Client: Which surface does this minibinder cover on its target, an ATP-binding protein from Eracentumvirus?

Consultant: A patch of helices and loops mixing aromatic and polar side chains. All the structures and binding effects we discuss are computed, not measured.

Client: The target sequence is: MLIILNGPPGVGKDTLALALKEAVGMQNLSFKGPMWEIAESLLGGVQFEEFCDLYHNRETKEQPQSWLVGMSPRQFFIHISEKICKPLFGDQYFGLRLKEKYDDIIMSGDSMAVVSDGGFSTELFPFLTAHEEVVVFRLYREGYSFGGDNRDYLSEGQFAFYPQHIRPIFIDIHLQDGKPEVAMASILNHLR

The starting binder is: MTEEEIEEIFEEYESDGKMLAKYYKEQGYTPKEVVEDYKERVDNADEDFLKEYYLYMKKYMEEQ

A model of the two together, with the target as the first chain:
């Protein structure tokens, strides 16, 4: 079973993913993992270390770098995704790479994995067409929204062209400040 | 409606029409069944769209 924690930055996705791992051993996965691997291969060890430092600093993440062909670190990741991977291998490329890691987890005897960085229906296509159960928990907290993020909540309408039997289950969770254990218990109850 | 126009509609729904056609073919659907399944789920489906959706699915499901 693939669990998607879907919500805006700062809503509590990563805290909740950690809580699920600590409580029931749920493995954490990331759709961005393959982009980091590709960047390391393109840049080599020394430049990749500098890239990581620049990317994790809010100011330098947006600053053009001459050694990145004039791109900022953020623009370099967008270039890898939108100009290299998806044109060559399709919009589901990162979903395919994640499905490989997911299959290894399931083969090792685990039953669930959680992702907190999924925001596109095409990322879920490899899971859905393999008949994996996919549950999308949409996380709401007062005062949090997707302002300034290129992602939005996943919606049922995004699967309109999919067969009826290969759709995610959508569940809405309203979060309370300082109570991640309440949200975790609600999630685990829906999974029973 | 043209093939390019229907592919713009798929893109608007973050869908890959050719990948969907491949998947439906593998599941044993006919192009007609694909369109009827969509039509049953969507109220007041546009008949011009349904015709082009059928032609698109027929082309790419039979292309294998």
């Amino acid at each position: 079973m693939l669990i998607i924690l879907n919500g805006p930055p700062g809503v509590g996705k990563d805290t909740l993913a950690l809580a699920l791992k600590e409580a029931v051993g749920m493995q954490n996965l990331s759709f961005k993992g393959p982009m980091w691997e590709i960047a390391e291969s393109l840049l080599g060890g020394v430049q990749f270390e500098e890239f990581c430092d620049l990317y994790h600093n809010r100011e330098t993440k947006e600053q053009p770098q001459s050694w990145l062909v004039g791109m900022s670190p953020r623009q370099f990741f967008i270039h890898i995704s939108e100009k290299i991977c998806k044109p060559l291998f399709g919009d589901q490329y990162f979903g395919l790479r994640l499905k490989e890691k997911y299959d290894d987890i399931i083969m090792s005897g685990d039953s669930m994995a959680v992702v907190s960085d999924g925001g596109f229906s095409t990322e879920l296509f490899p899971f859905l067409t393999a008949h994996e159960e996919v549950v999308v928990f949409r996380l709401y907290r007062e005062g949090y929204s997707f302002g300034g993020d290129n992602r939005d909540y996943l919606s049922e309408g995004q699967f309109a062209f999919y067969p009826q039997h290969i759709r995610p289950i959508f569940i809405d969770i309203h979060l309370q400040d300082g109570k991640p254990e309440v949200a975790m218990a609600s999630i685990l109850n829906h999974l029973r | 409606m043209t093939e390019e126009e229907i592919e713009e509609i798929f893109e608007e729904y973050e869908s890959d029409g050719k990948m969907l056609a491949k998947y439906y073919k593998e599941q044993g659907y006919t192009p007609k069944e694909v369109v009827e399944d969509y039509k049953e789920r969507v109220d007041n489906a546009d008949e011009d769209f349904l015709k082009e959706y059928y032609l698109y699915m027929k082309k790419y499901m039979e292309e294998q």

The binder has 64 residues, so higher numbers belong to the target. What does Glu14Gln/Met19Leu do?

Consultant: It is predicted to be beneficial and becomes the parent sequence. In helix 1, Leu19 keeps methionine's packing against target Gln92 and Phe125, while Gln14 loses a backbone hydrogen bond to Ser121. These contacts don't explain the gain.

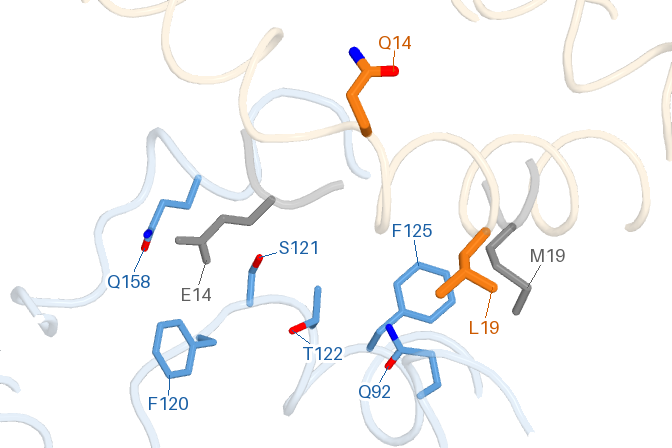
Glu14Gln/Met19Leu near Gln92, Ser121 and Phe125, with old side chains gray, new ones orange and target residues blue. In every panel, a dashed line is a polar contact in that particular model; the text goes by what most predictions agree on, which may be fewer bonds.

Client: And Tyr13Phe/Tyr23Gln?

Consultant: It scores far below the parent, with no reliable pose. In helix 1, Tyr13 lies against target Phe161 and Tyr162, and Tyr23 against Thr129, Pro163 and Ile166. Losing either the first's hydroxyl or the second's ring could be responsible.

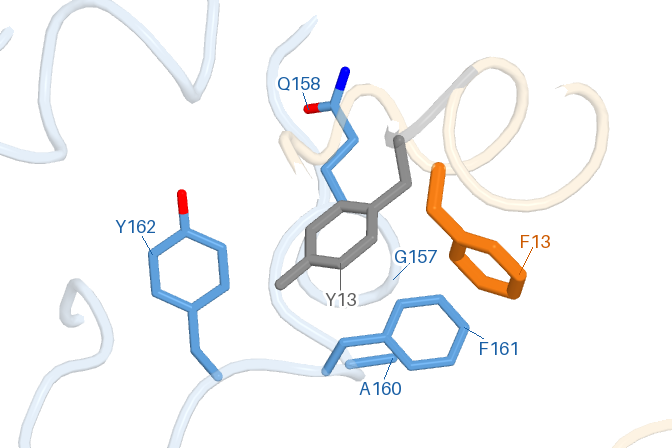
Tyr13Phe laid onto the parent's pose, near Phe161 and Tyr162.

Client: What about Ile9Met/Tyr23Thr?

Consultant: The modelled interaction gets weaker. Met9, in helix 1, only grazes target Phe161, where isoleucine packs. The small Thr23 keeps Ile166 and meets Tyr162 but loses Thr129 and Pro163. The binder shifts, and its Asp16 loses hydrogen bonds to Ser121 and Tyr162.

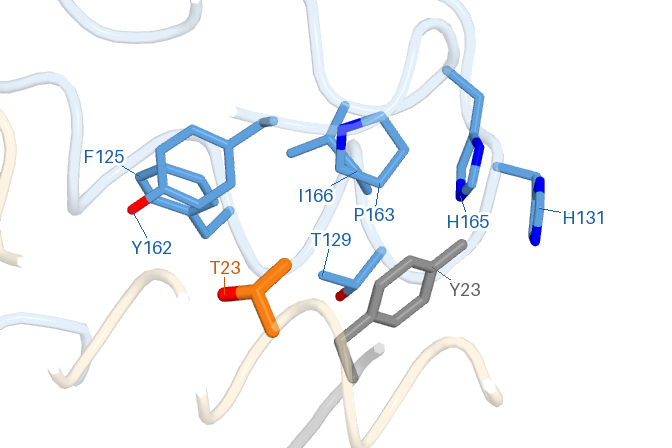
Tyr23Thr near Thr129, Tyr162, Pro163 and Ile166.

Client: Next is Tyr13His/Gly17Asn.

Consultant: This is expected to enhance affinity greatly, and it becomes the parent. His13 keeps target Phe161 and trades Tyr162 for Gln158. One helical turn along, Asn17 reaches Phe161, where glycine has no steady contact. Fuller enclosure of that ring may help, though neither mutation is isolated.

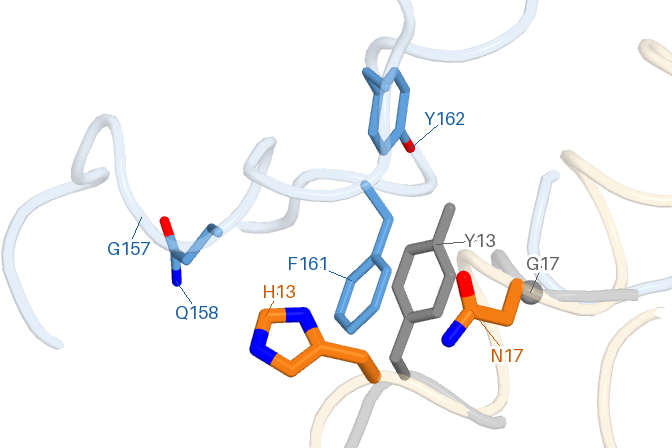
Tyr13His/Gly17Asn near Gln158, Phe161 and Tyr162.

Client: How does Leu20Ile/Phe49Ile fare?

Consultant: It is predicted to be neutral, so the parent stays. Ile20, in helix 1, keeps target Phe161 and Tyr162 but loses Phe125, which binder Tyr23 picks up. Ile49, in helix 3, still touches Phe161, suggesting that an aromatic ring is optional there.

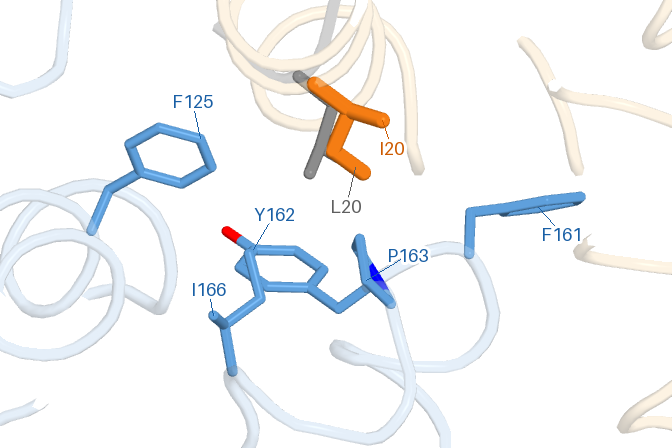
Leu20Ile near Phe125, Phe161 and Tyr162.

Client: And Arg41Gln/Asp43Glu/Glu62Ala?

Consultant: It scores level with the parent and is not kept. Arg41, in helix 2, hydrogen-bonds to the backbone of target Ala160 and Tyr162 but sits near the like-charged Arg167. Glutamine exchanges those bonds for one to Arg167, perhaps an even trade. Positions 43 and 62 make no steady contact.

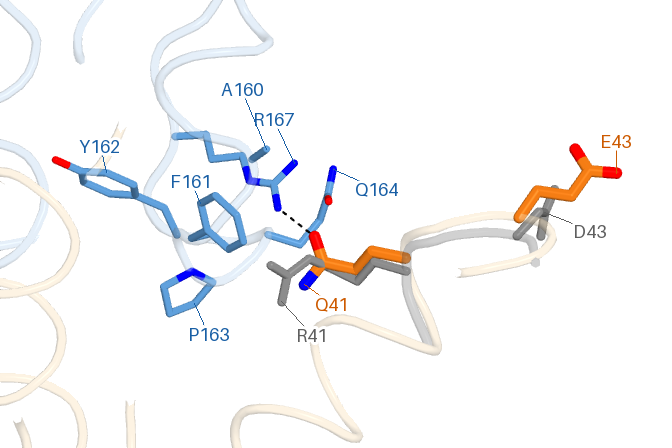
Arg41Gln/Asp43Glu near Ala160, Tyr162 and Arg167.

Client: What of Glu7Asp/Ser15Pro/Arg41Gln?

Consultant: That is expected to reduce affinity. Gln41 again bonds to target Arg167, and position 7 stays off the interface. Pro15 touches Thr122 but loses serine's hydrogen bond to Asp91, while binder Ile9 and His13 leave Phe161. Proline may be distorting helix 1.

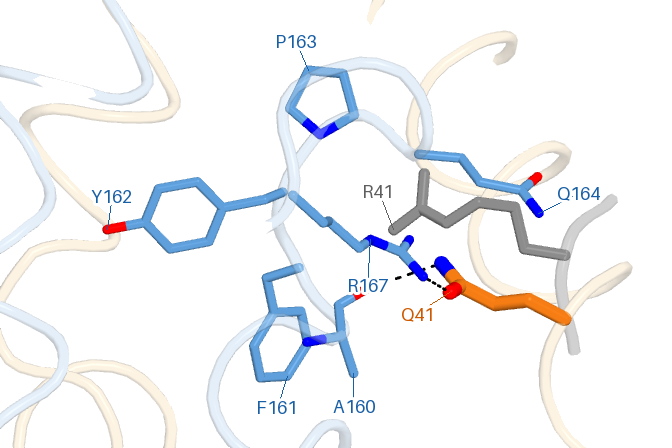
Arg41Gln near Tyr162, Gln164 and Arg167.

Client: Then Leu20Tyr/Phe49Leu?

Consultant: The prediction is strongly deleterious, and no dependable pose emerges. Leu20 sits among target Phe125, Phe161 and Tyr162, where tyrosine may be too bulky. Leu49 could contribute, although isoleucine seems tolerated there.

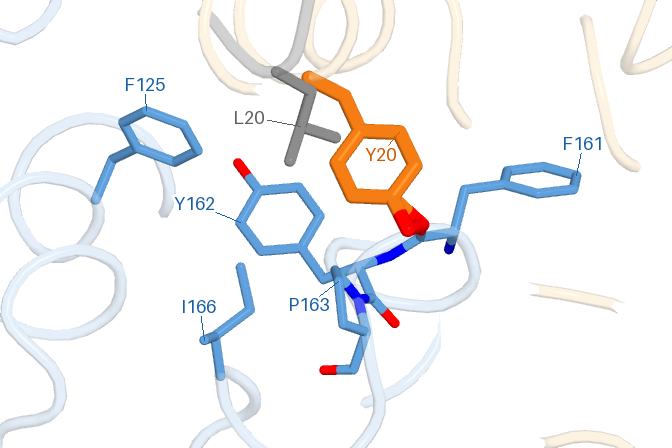
Leu20Tyr near Phe125, Phe161 and Tyr162.

Client: How about Ile9Val/Asn17Tyr?

Consultant: The modelled interaction gets much weaker. Both new residues still touch target Phe161, but binder Phe10 no longer does. A shorter side chain at 9 and a larger one at 17 may upset the fit around that ring.

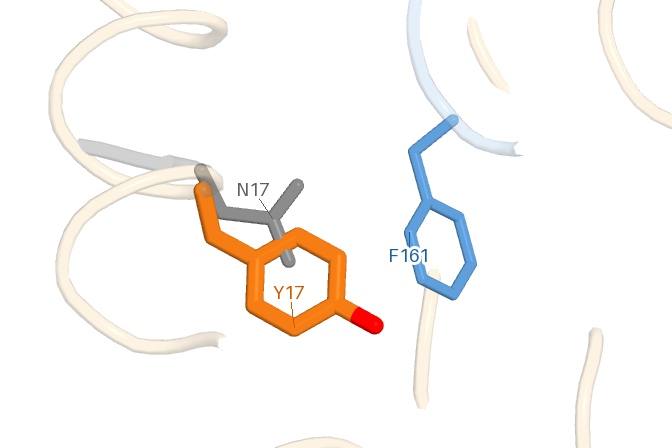
Asn17Tyr beside Phe161.

Client: And Asn17Arg/Leu20Phe/Tyr23Phe?

Consultant: It scores far below the parent and cannot be placed confidently. Arginine brings length and charge beside target Phe161, Phe20 adds bulk among the target's rings, and Phe23 lacks the hydroxyl available for Tyr23's hydrogen bond to His165. Any of these might matter.

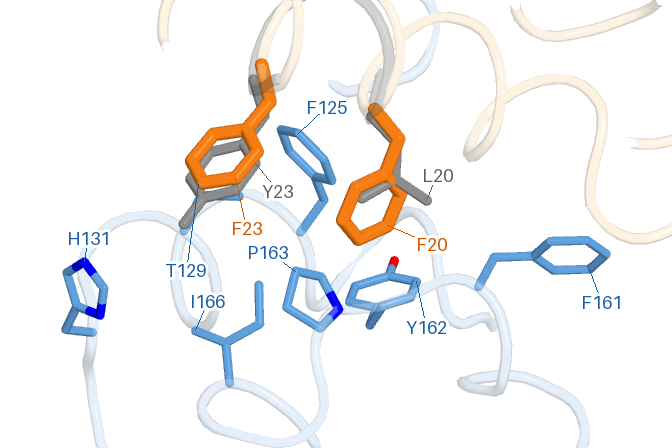
Leu20Phe/Tyr23Phe near Phe125, Thr129, Phe161 and Ile166.

Client: What does His13Thr/Leu19Ile/Tyr53Val do?

Consultant: A large drop in affinity is expected, with the pose uncertain. In the parent, His13 and helix 3's Tyr53 flank target Phe161, while Leu19 covers Gln92, Thr122 and Phe125. The replacements remove two rings, and all branch near the backbone, which helices tend to disfavor.

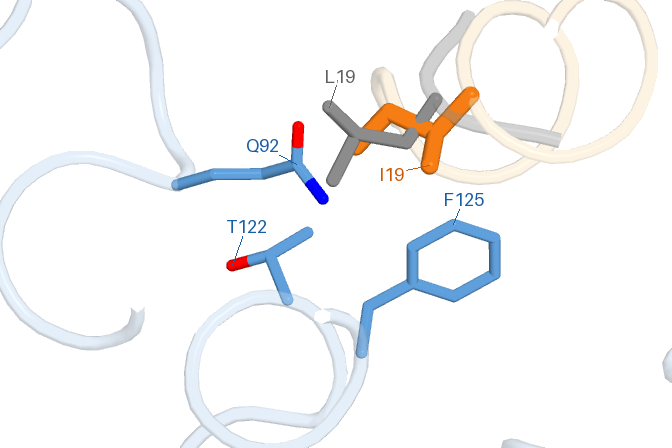
Leu19Ile near Gln92, Thr122 and Phe125.

Client: Next comes Glu40Gly/Arg41Gln/Asn44Asp.

Consultant: The modelled interaction gets stronger, making this the parent. Gln41 gives up arginine's bonds and its charge clash with target Arg167, instead packing against Gln164 and forming backbone hydrogen bonds with it. Gly40 and the loop's Asp44 make no steady contact. Since Arg41Gln brings no gain in the earlier combinations, these neighbors may help position it.

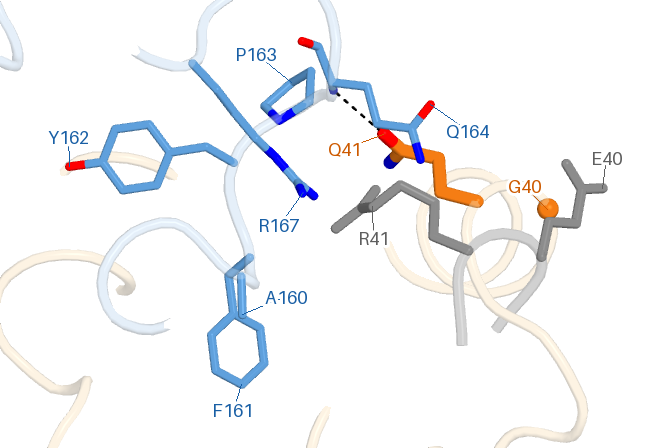
Glu40Gly/Arg41Gln near Gln164 and Arg167.

Client: And Asp16Thr/Gln41Tyr?

Consultant: It is predicted to be deleterious. Thr16, in helix 1, keeps aspartate's hydrogen bond to target Ser121 but not the one to Tyr162. Tyr41 rests against Gln164 without bonding to it. Packing apparently fails to replace these polar links.

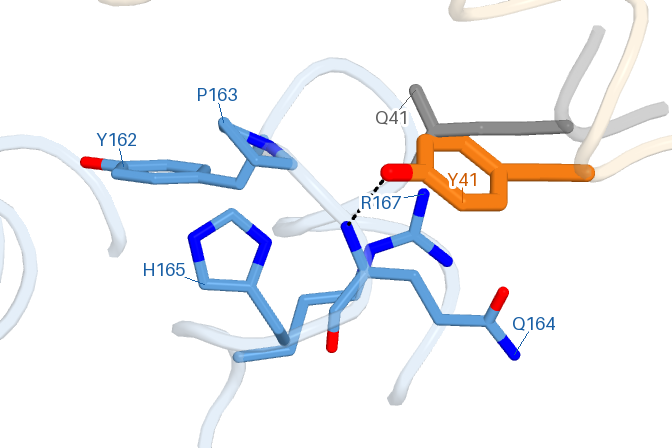
Gln41Tyr near Gln164 and Arg167.

Client: What about Ile9Val/Phe10Met/Asp16Arg?

Consultant: This scores far below the parent. Val9 hardly reaches target Phe161, and neighboring Met10 loses it altogether. Arg16 bonds to Ser121 and the Gln158 backbone but no longer to Tyr162, and binder Gln41 loses its bonds to Gln164. Both packing and polar anchoring seem to suffer.

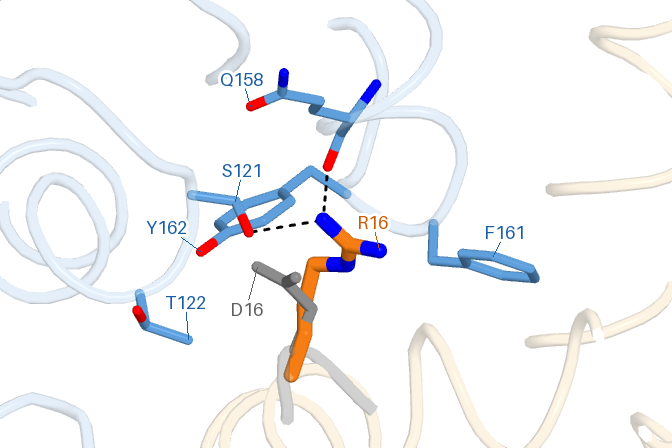
Asp16Arg near Ser121, Gln158 and Tyr162.

Client: Then Asn17Leu/Tyr53Phe?

Consultant: Affinity is expected to fall. Both residues still contact target Phe161, but binder Tyr38 loses that ring and Tyr23 loses Ile166. Making these positions more hydrophobic may disturb the surrounding fit.

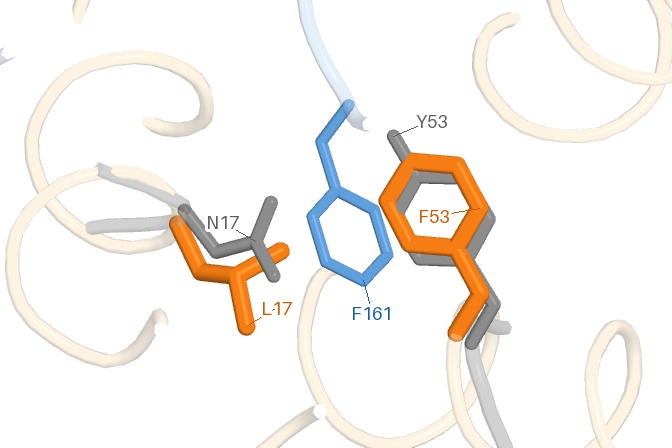
Asn17Leu/Tyr53Phe beside Phe161.

Client: How does Leu20Ile/Tyr53Ser do?

Consultant: The modelled interaction weakens greatly. Ile20 trades target Phe125 for Pro163, and Ser53 still touches Phe161, but binder His13 leaves Phe161 and Asp16 leaves Tyr162. Leu20Ile appears in a neutral pair earlier, so losing the large ring at 53 is the likelier cause.

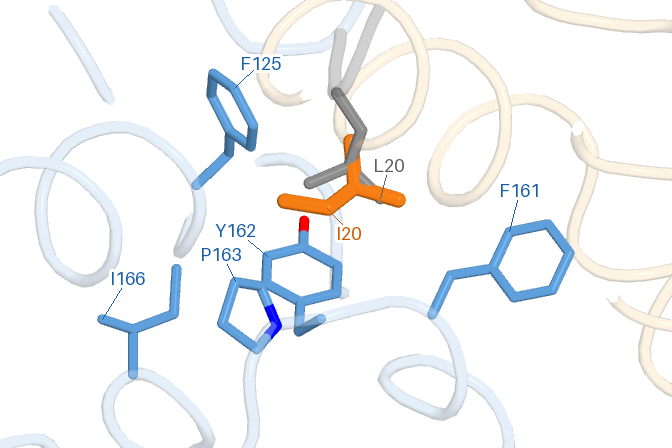
Leu20Ile near Phe125, Phe161, Tyr162 and Pro163.

Client: And Tyr24Lys/Tyr38Met?

Consultant: It is predicted to be strongly deleterious, leaving no trustworthy pose. Tyr24 in helix 1 lies against target Pro163, and Tyr38 in helix 2 against Phe161. Flexible chains probably match those rings less well than flat aromatic faces do.

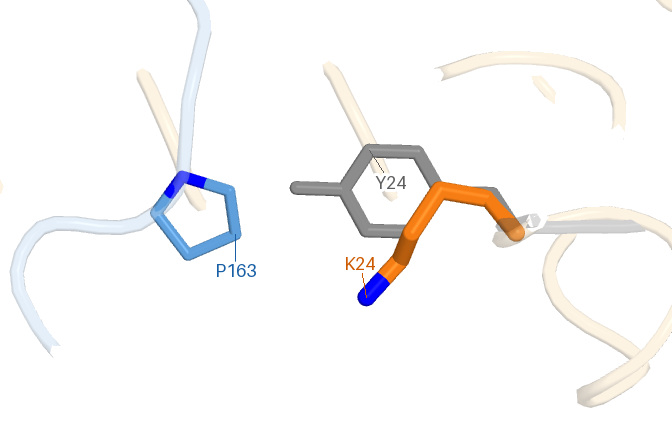
Tyr24Lys laid onto the parent's pose, beside Pro163.

Client: What about Asn17Ser/Leu20Arg?

Consultant: It scores far below the parent, again without a convincing pose. Serine has less reach toward target Phe161, and arginine would put a charge among the three aromatic rings that Leu20 contacts, which is probably costly.

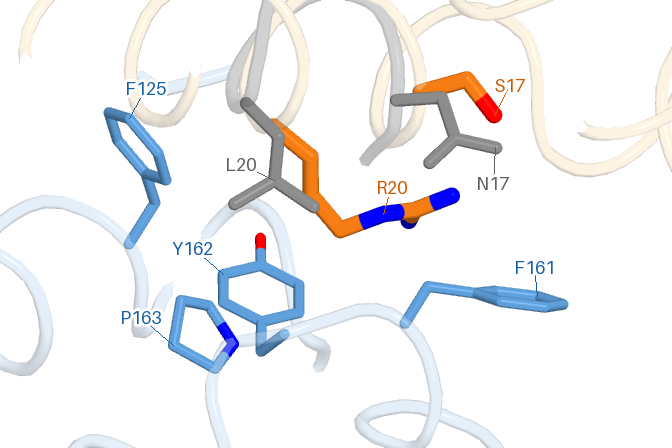
Asn17Ser/Leu20Arg near Phe125, Phe161 and Tyr162.

Client: Which design is best overall?

Consultant: The one combining the steps Glu14Gln/Met19Leu, Tyr13His/Gly17Asn and Glu40Gly/Arg41Gln/Asn44Asp. It scores far above the start, with a confidently predicted interface.

Its sequence is: MTEEEIEEIFEEHQSDNKLLAKYYKEQGYTPKEVVEDYKGQVDDADEDFLKEYYLYMKKYMEEQ

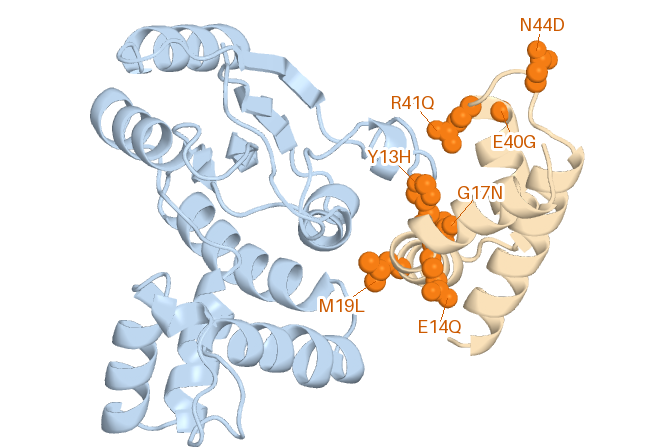
The final complex, with the target pale blue, the binder pale orange and side chains that differ from the start as orange spheres.

Client: So what does this target want from a binder?

Consultant: The predictions favor enclosing target Phe161 with all three helices, using binder Ile9, Phe10, His13, Asn17, Leu20, Tyr38, Phe49 and Tyr53. Position 20 suits a medium aliphatic side chain, 17 a compact amide and 53 a large ring, while 49 seems to accept isoleucine. Alongside, Leu19 and Tyr23 cover target Phe125, and Tyr24 covers Pro163.

At the rim they favor hydrogen bonds from binder Ser15 to target Asp91, Asp16 to Ser121 and Tyr162, and Gln41 to Gln164, with Gly40 and Asp44 nearby. They disfavor bulk or charge at 17 and 20, proline at 15, and giving up the rings at 10, 13, 23, 24, 38 or 53. Because every step combines mutations, these individual preferences remain inferences.